The target is a zinc ribbon domain-containing protein from an unclassified Micromonospora, possibly just one domain of it.

Target sequence: MRRVPVNHPHWTLLGLVRCGYCGRTLLPEQAPGGPRAYACGPRCGRTWVDALTLEAMAVRTALAAIPALAIPTDRREAAALVAEMFRLVVVHDDQTDVVFVGYAN

Starting nanobody (VHH), numbered sequentially along the chain: QVQLQESGGGLVQAGGSLRLSCAASGGTSSIFMMAWFRQAPGKAREFAAGIAVNGGTTDYEDSVKGRFTISRDNAKNTMYLQMNSLKPEDTAVYYCAASLAYSAKAIGREKLYDYWGKGTQVTVSS

Co-folded model of the target and the binder:
Amino acid sequence: MRRVPVNHPHWTLLGLVRCGYCGRTLLPEQAPGGPRAYACGPRCGRTWVDALTLEAMAVRTALAAIPALAIPTDRREAAALVAEMFRLVVVHDDQTDVVFVGYAN
Amino acid sequence: QVQLQESGGGLVQAGGSLRLSCAASGGTSSIFMMAWFRQAPGKAREFAAGIAVNGGTTDYEDSVKGRFTISRDNAKNTMYLQMNSLKPEDTAVYYCAASLAYSAKAIGREKLYDYWGKGTQVTVSS
């Protein structure tokens, strides 16, 4: 698995995803021809997280959390909303156990 | 800073009903989840019921399911707990809590709650 550049535009949760097991930031990974993923380092035993699934969940959560907001018309606006609303996305061993952490104040 | 004020506690006979209220004020637009936790004398505080602020997703501790109903009035920033068919084991201090985090699977996870009220006593007599 080869890491992608940290500023790759397709990775809309870049820098926001934390491992609920070890506390480290999950980084983008993609095998040639494979799905995009967020993965922990080689010393953590957790399974990598499917990027499309997590990113879609983040958007749905952002839209549900502030129903008065206008629905974004493109992916960049949706990604910006997620990053504006949540400072962290913590993914536990059960990948359906996801905690979206907002900003204080 | 978010402030939470509980009301509606009191003494009630077994089988009776009470309705608790929790009014939230201050930075309330940052709250994603609210919940009721309860602490019986000599016991650890435990989750009773919780609600997502905007989507209405709820969760209940098993011993209160079907008897307690959590709800929220978004216009008033007030959460309610309707407690029916009360039992002596429901006797506890009930705390309102609010979280800056959201999780559909972890509404009852105490560590997620950042703000706490002072609590309101509920006493259920036999």

All structures and outcomes described here come from computation, not from measurement.

The first mutant combines Ser30Asp in CDR1 with Ala106Leu in CDR3, and it is predicted to engage the target far less strongly than the starting design, which serves as the reference. In the reference, Ser30 grazes the target's Tyr103 and Asn105, and Ala106 grazes its Asp97. The mutant cannot be placed on the target with confidence. A new charge or a larger hydrophobic group at the rim could be responsible, but the pairing leaves the cause open. Neither substitution is kept.

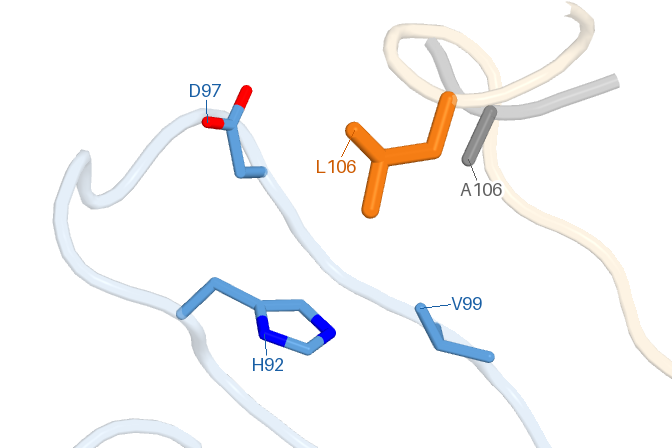
Ala106Leu near target His92, Asp97 and Val99, with the old side chain in gray, the new one in orange and target residues in blue. Here and below, any dashes link polar atoms that lie close in one sampled model; a bond that most other predictions lack is treated as absent in the text.

With Tyr102Ala in CDR3, the binder's predicted hold on the target stays about the same. The tyrosine rests against Thr61 in a target helix, while its main chain hydrogen-bonds to that of Phe100 in a target strand. Alanine gives up the Thr61 contact but preserves the main-chain bond. Elsewhere, the binder's Asn54 loses its hydrogen bond to target Ala65. The backbone at position 102 therefore seems to matter more than the ring. With no gain, the reference keeps its tyrosine.

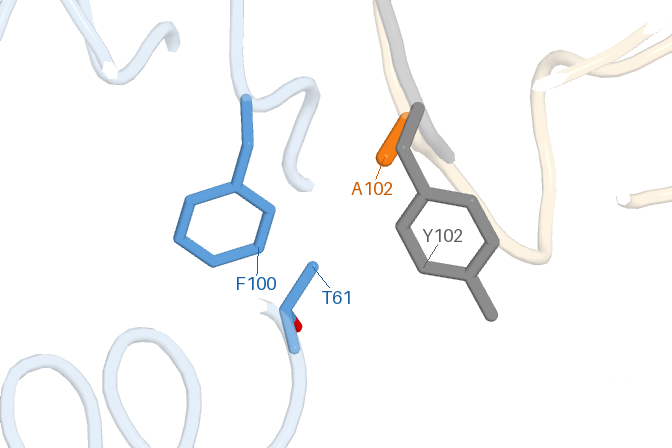
Tyr102Ala beside target Thr61 and Phe100.

Ser103Tyr, at the next CDR3 position, is expected to weaken binding greatly. The serine hydrogen-bonds to the backbone of target Val98 and lies against Val99, whereas the tyrosine mutant has no reliable pose. Tyrosine also carries a hydroxyl, but at the far end of a rigid ring, where it probably cannot replace one held close to the main chain. Serine stays.

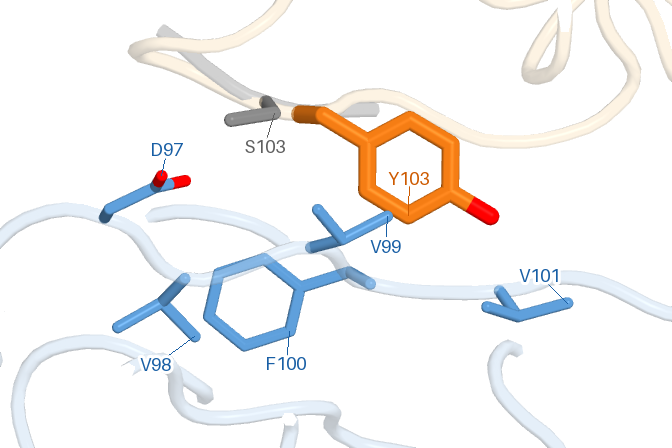
Ser103Tyr, overlaid on the reference pose, beside the target segment from Asp97 to Phe100.

The Ala101Tyr mutant is predicted to bind much less strongly than the reference. The methyl group of this CDR3 alanine sits against the target's Val101, and with tyrosine in its place no dependable complex emerges. The binder residues on either side, Leu100 and Tyr102, both make main-chain hydrogen bonds to the target. A stiff ring between them may prevent the close approach those bonds require. The substitution is dropped.

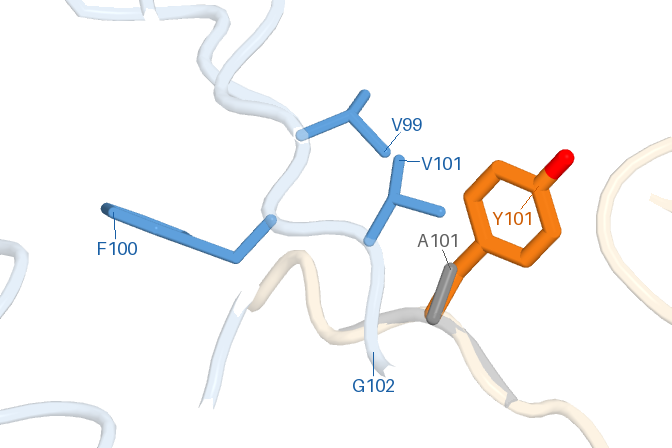
Ala101Tyr beside target Val99, Phe100, Val101 and Gly102.

When Ser103Trp is present, the modelled grip loosens sharply. The serine's hydrogen bond to target Val98 and its contact with Val99 again give way to an uncertain pose. Tryptophan is larger than tyrosine and has no hydroxyl, so the result supports the idea that this site suits a small polar group. The reference is unchanged.

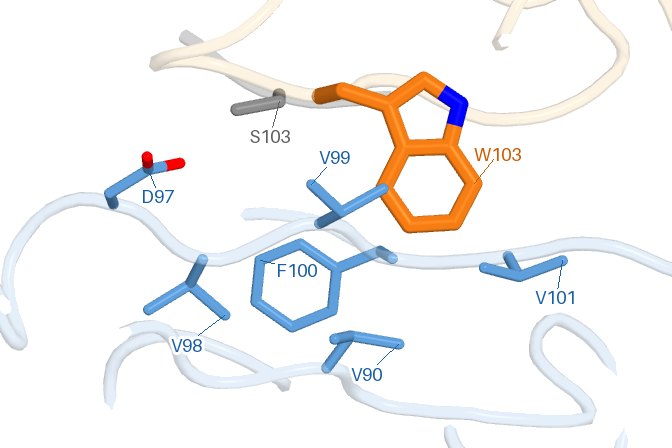
Ser103Trp, overlaid on the reference pose, near target Val90, Asp97, Val98 and Val99.

Phe32Ser in CDR1, together with Arg109His in CDR3, is expected to cause a large loss of binding. Phe32 lies on a hydrophobic patch formed by the target's Ala65, Met85 and Phe86, and Arg109 forms a salt bridge with its Asp97. The mutant finds no convincing position on the target. Serine is too small and polar to cover such a patch, and histidine is shorter than arginine and mostly uncharged at neutral pH. Either could explain the loss, and both are discarded.

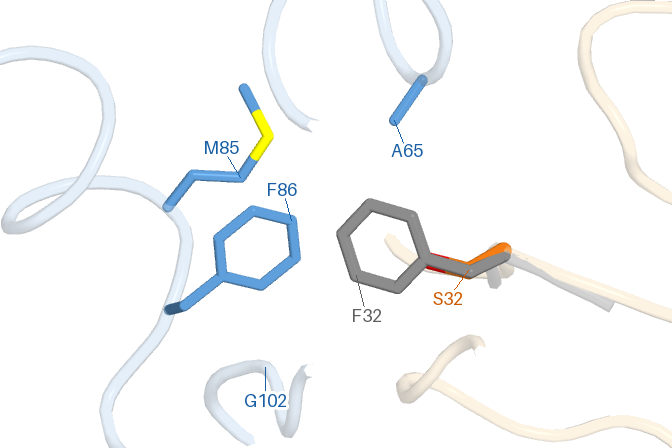
Phe32Ser, overlaid on the reference pose, near target Ala65, Met85 and Phe86.

The Asn54His mutant, altered in CDR2, is predicted to engage the target more strongly than the reference. Asparagine lies against the target's helical Ala64 and Ala65 and hydrogen-bonds to their backbone. Histidine keeps the packing without those bonds, and the binder's Phe32 also loses contact with Ala65. A list of contacts that only shrinks does not explain the gain, although a flat imidazole ring may cover the small alanine side chains better than an amide does. This mutant becomes the reference.

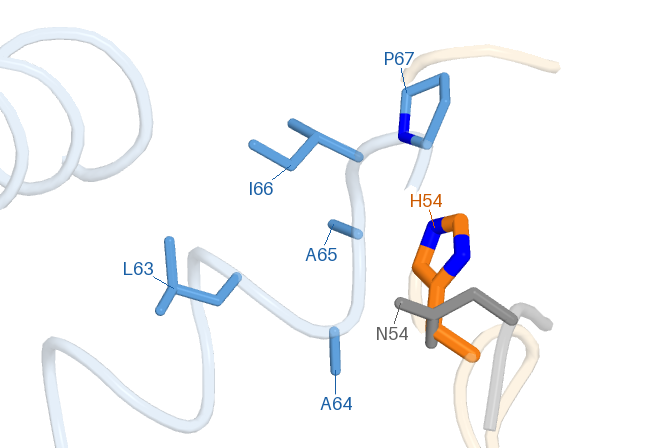
Asn54His beside target Ala64, Ala65 and their neighbors Leu63 and Pro67.

With both Ala101Phe and Ala106Leu, the predicted hold becomes far looser. In the new reference, Ala101 lightly touches the target strand from Val99 to Val101, and Ala106 brushes target Asp97. The mutant yields no trustworthy pose. Phenylalanine may meet the same difficulty as tyrosine at position 101, but Leu106 has now appeared in two poorly placed mutants and could also contribute. Both alanines remain.

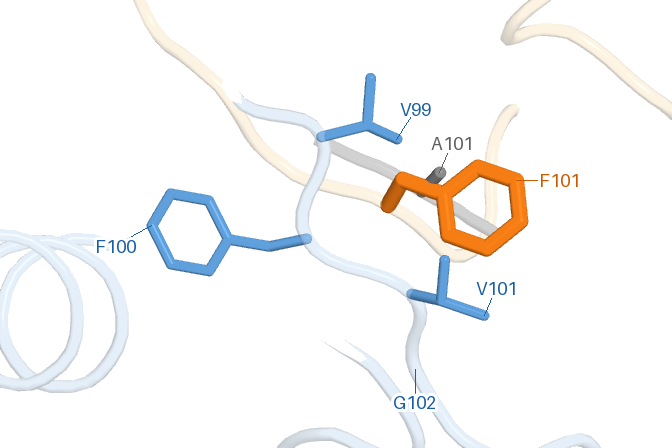
Ala101Phe beside the target segment from Val99 to Gly102.

Gly55Thr in CDR2, paired with Ala106Gly in CDR3, is expected to strengthen binding. Gly55 has no consistent contact with the target, while threonine just reaches target Ala64, next to the binder's His54. At position 106, glycine gives up the alanine's faint contact with target Asp97. These small changes do not clearly account for the improvement. Threonine might steady CDR2, or glycine might let CDR3 settle more easily, but neither can be credited alone. Both are carried forward with His54 in the new reference.

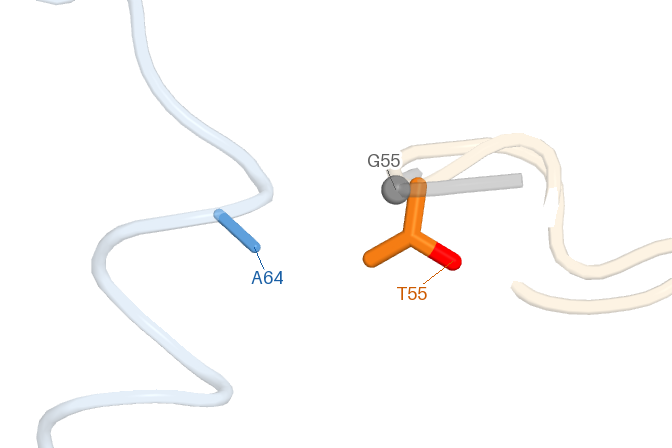
Gly55Thr beside target Ala64.

The mutant carrying Ala101Arg and Lys105Met, both in CDR3, is predicted to bind less strongly than this reference. Lys105 now forms a salt bridge with target Asp94, hydrogen-bonds to Thr96, and lies along Thr96 and Asp97. Methionine preserves the packing but makes neither polar interaction, a plausible cost on this acidic loop. Arg101 keeps the contact with target Val101 and extends to Val99, while the binder's Tyr102 gains packing against target Phe100. The complex survives with arginine, so size alone cannot be the rule at position 101; a flexible chain may bend aside where a ring cannot. The separate effects are unknown, and neither substitution is kept.

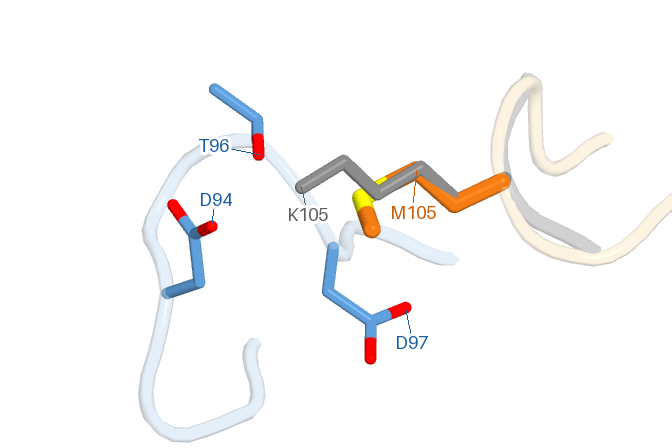
Lys105Met beside target Asp94, Thr96 and Asp97.

Once Ala101Ile is introduced, the computed hold on the target weakens drastically. Alanine's contact with target Val101 is replaced by a complex too uncertain to interpret. Isoleucine might seem a natural partner for valine, but it branches at the beta carbon, putting bulk right beside the main chain. Unlike arginine, it probably cannot move that bulk out of the way. Alanine is retained.

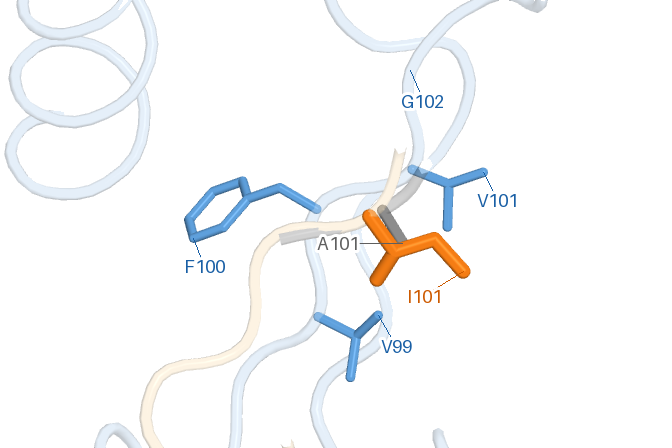
Ala101Ile beside target Val99, Phe100 and Val101.

Ser103Phe with Arg109Tyr is expected to reduce binding severely. The reference uses these positions for the hydrogen bond to target Val98 and the salt bridge to target Asp97, and the mutant has no well-defined pose. Phenylalanine lacks the hydroxyl needed for the first interaction, and tyrosine lacks the charge needed for the second. The earlier aromatic substitutions at 103 suggest that phenylalanine could be enough to cause this, so little is learned about position 109. The reference stands.

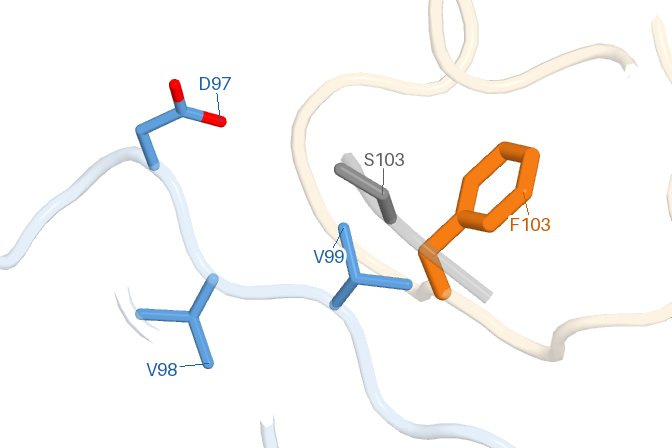
Ser103Phe beside target Asp97, Val98 and Val99.

The Tyr102Leu and Ala104Pro double mutant is predicted to engage the target much more weakly than the reference. Leucine retains both the packing on target Thr61 and the main-chain bond to Phe100, and proline skims target Val98 just as alanine does. The contacts thus offer no explanation. Since position 102 tolerates alanine, suspicion falls on proline, which restricts the backbone and might strain CDR3, but it is not tested alone. Neither substitution is adopted.

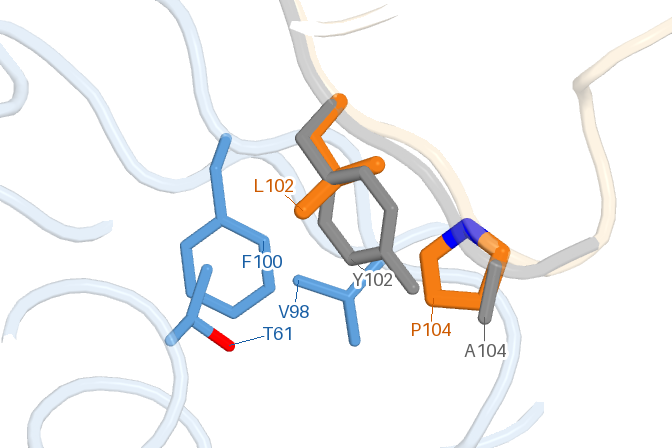
Tyr102Leu and Ala104Pro near target Thr61, Val98 and Phe100.

With Ser103Thr and Leu112His together, the modelled grip slackens greatly. Ser103 and Leu112, both in CDR3, each lie against target Val99, and the mutant cannot be positioned reliably. Threonine keeps a hydroxyl, but its extra methyl group may crowd the hydrogen bond to target Val98. Histidine, meanwhile, offers a polar ring where leucine gave valine a hydrophobic partner. The two effects cannot be separated, and the reference keeps both original residues.

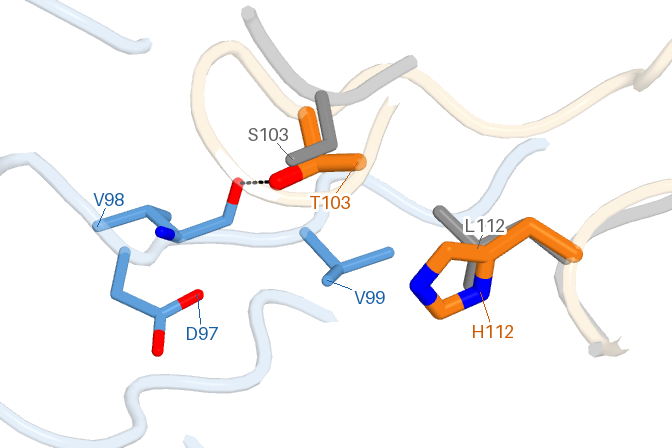
Ser103Thr and Leu112His near target Asp97, Val98 and Val99.

Tyr102Trp combined with Arg109Lys is expected to weaken binding substantially. Tryptophan maintains the contact with target Thr61 and the main-chain bond to Phe100, and it adds packing against Phe100. Lysine maintains the salt bridge to target Asp97. The loss is not evident from these contacts, which shows that conservative substitutions and extra packing do not guarantee a better prediction. Both are set aside.

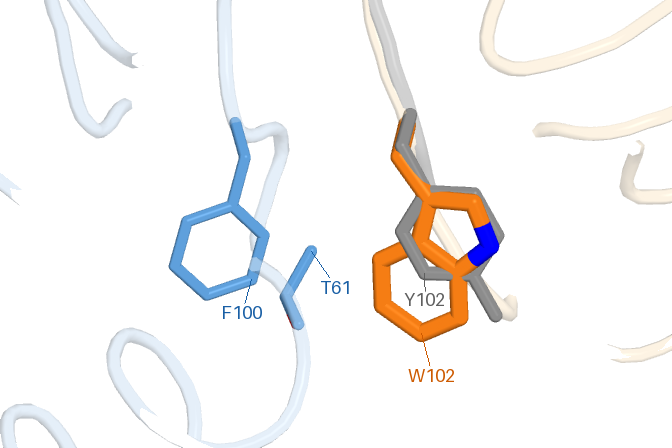
Tyr102Trp beside target Thr61 and Phe100.

The Ala101Thr mutant is predicted to bind far less strongly than the reference. Threonine still touches target Val101, and the binder's Tyr102 gains packing on target Phe100, but the binder's Leu112 loses its contact with target Val99. Like isoleucine, threonine is beta-branched, and it may shift CDR3 enough to disturb the fit farther along the loop. Alanine stays.

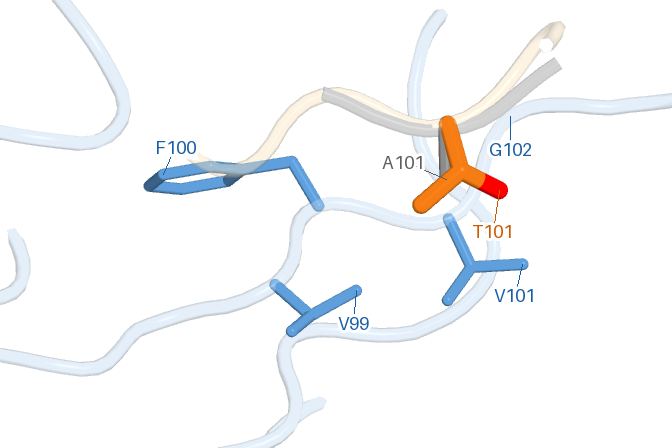
Ala101Thr beside target Val99, Phe100, Val101 and Gly102.

The best design overall carries Asn54His, Gly55Thr and Ala106Gly. It has a confidently modelled interface and is predicted to bind far better than the starting nanobody.

Final sequence: QVQLQESGGGLVQAGGSLRLSCAASGGTSSIFMMAWFRQAPGKAREFAAGIAVHTGTTDYEDSVKGRFTISRDNAKNTMYLQMNSLKPEDTAVYYCAASLAYSAKGIGREKLYDYWGKGTQVTVSS

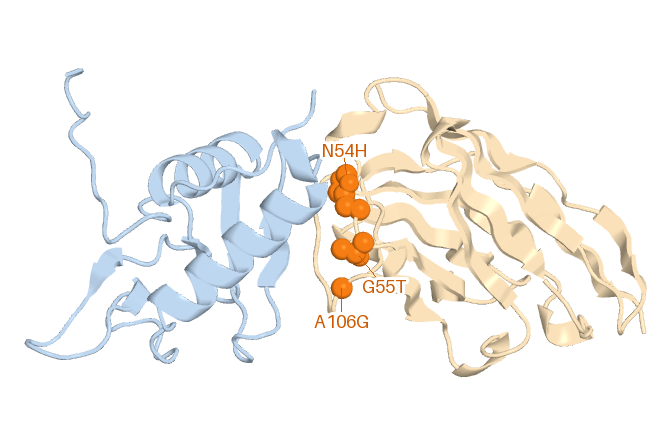
The final complex, with the target in pale blue, the binder in pale orange and side chains that differ from the start as orange spheres.

The predictions favor a binder whose CDR3 runs closely along the target from Val98 to Gly102, with main-chain hydrogen bonds from binder positions 100 and 102 and a serine at 103 bonding to the target backbone. Alanine is preferred at binder position 101, while the tyrosine ring at 102 appears dispensable. The best design also meets the target's Asp94 and Asp97 with Lys105 and Arg109, its Val99 with Leu112, and its Met85 and Phe86 with Phe32. These charged and hydrophobic partners seem worth keeping, although each is changed only in a double mutant.

The predicted gains lie outside that central stretch: histidine at binder position 54, against the target's Ala64 and Ala65, and the combination of Thr55 with Gly106. The clearest things to avoid are aromatic or beta-branched side chains at binder position 101 and aromatic ones at 103. Leucine at 106 and proline at 104 also warrant caution, though that evidence comes only from paired substitutions.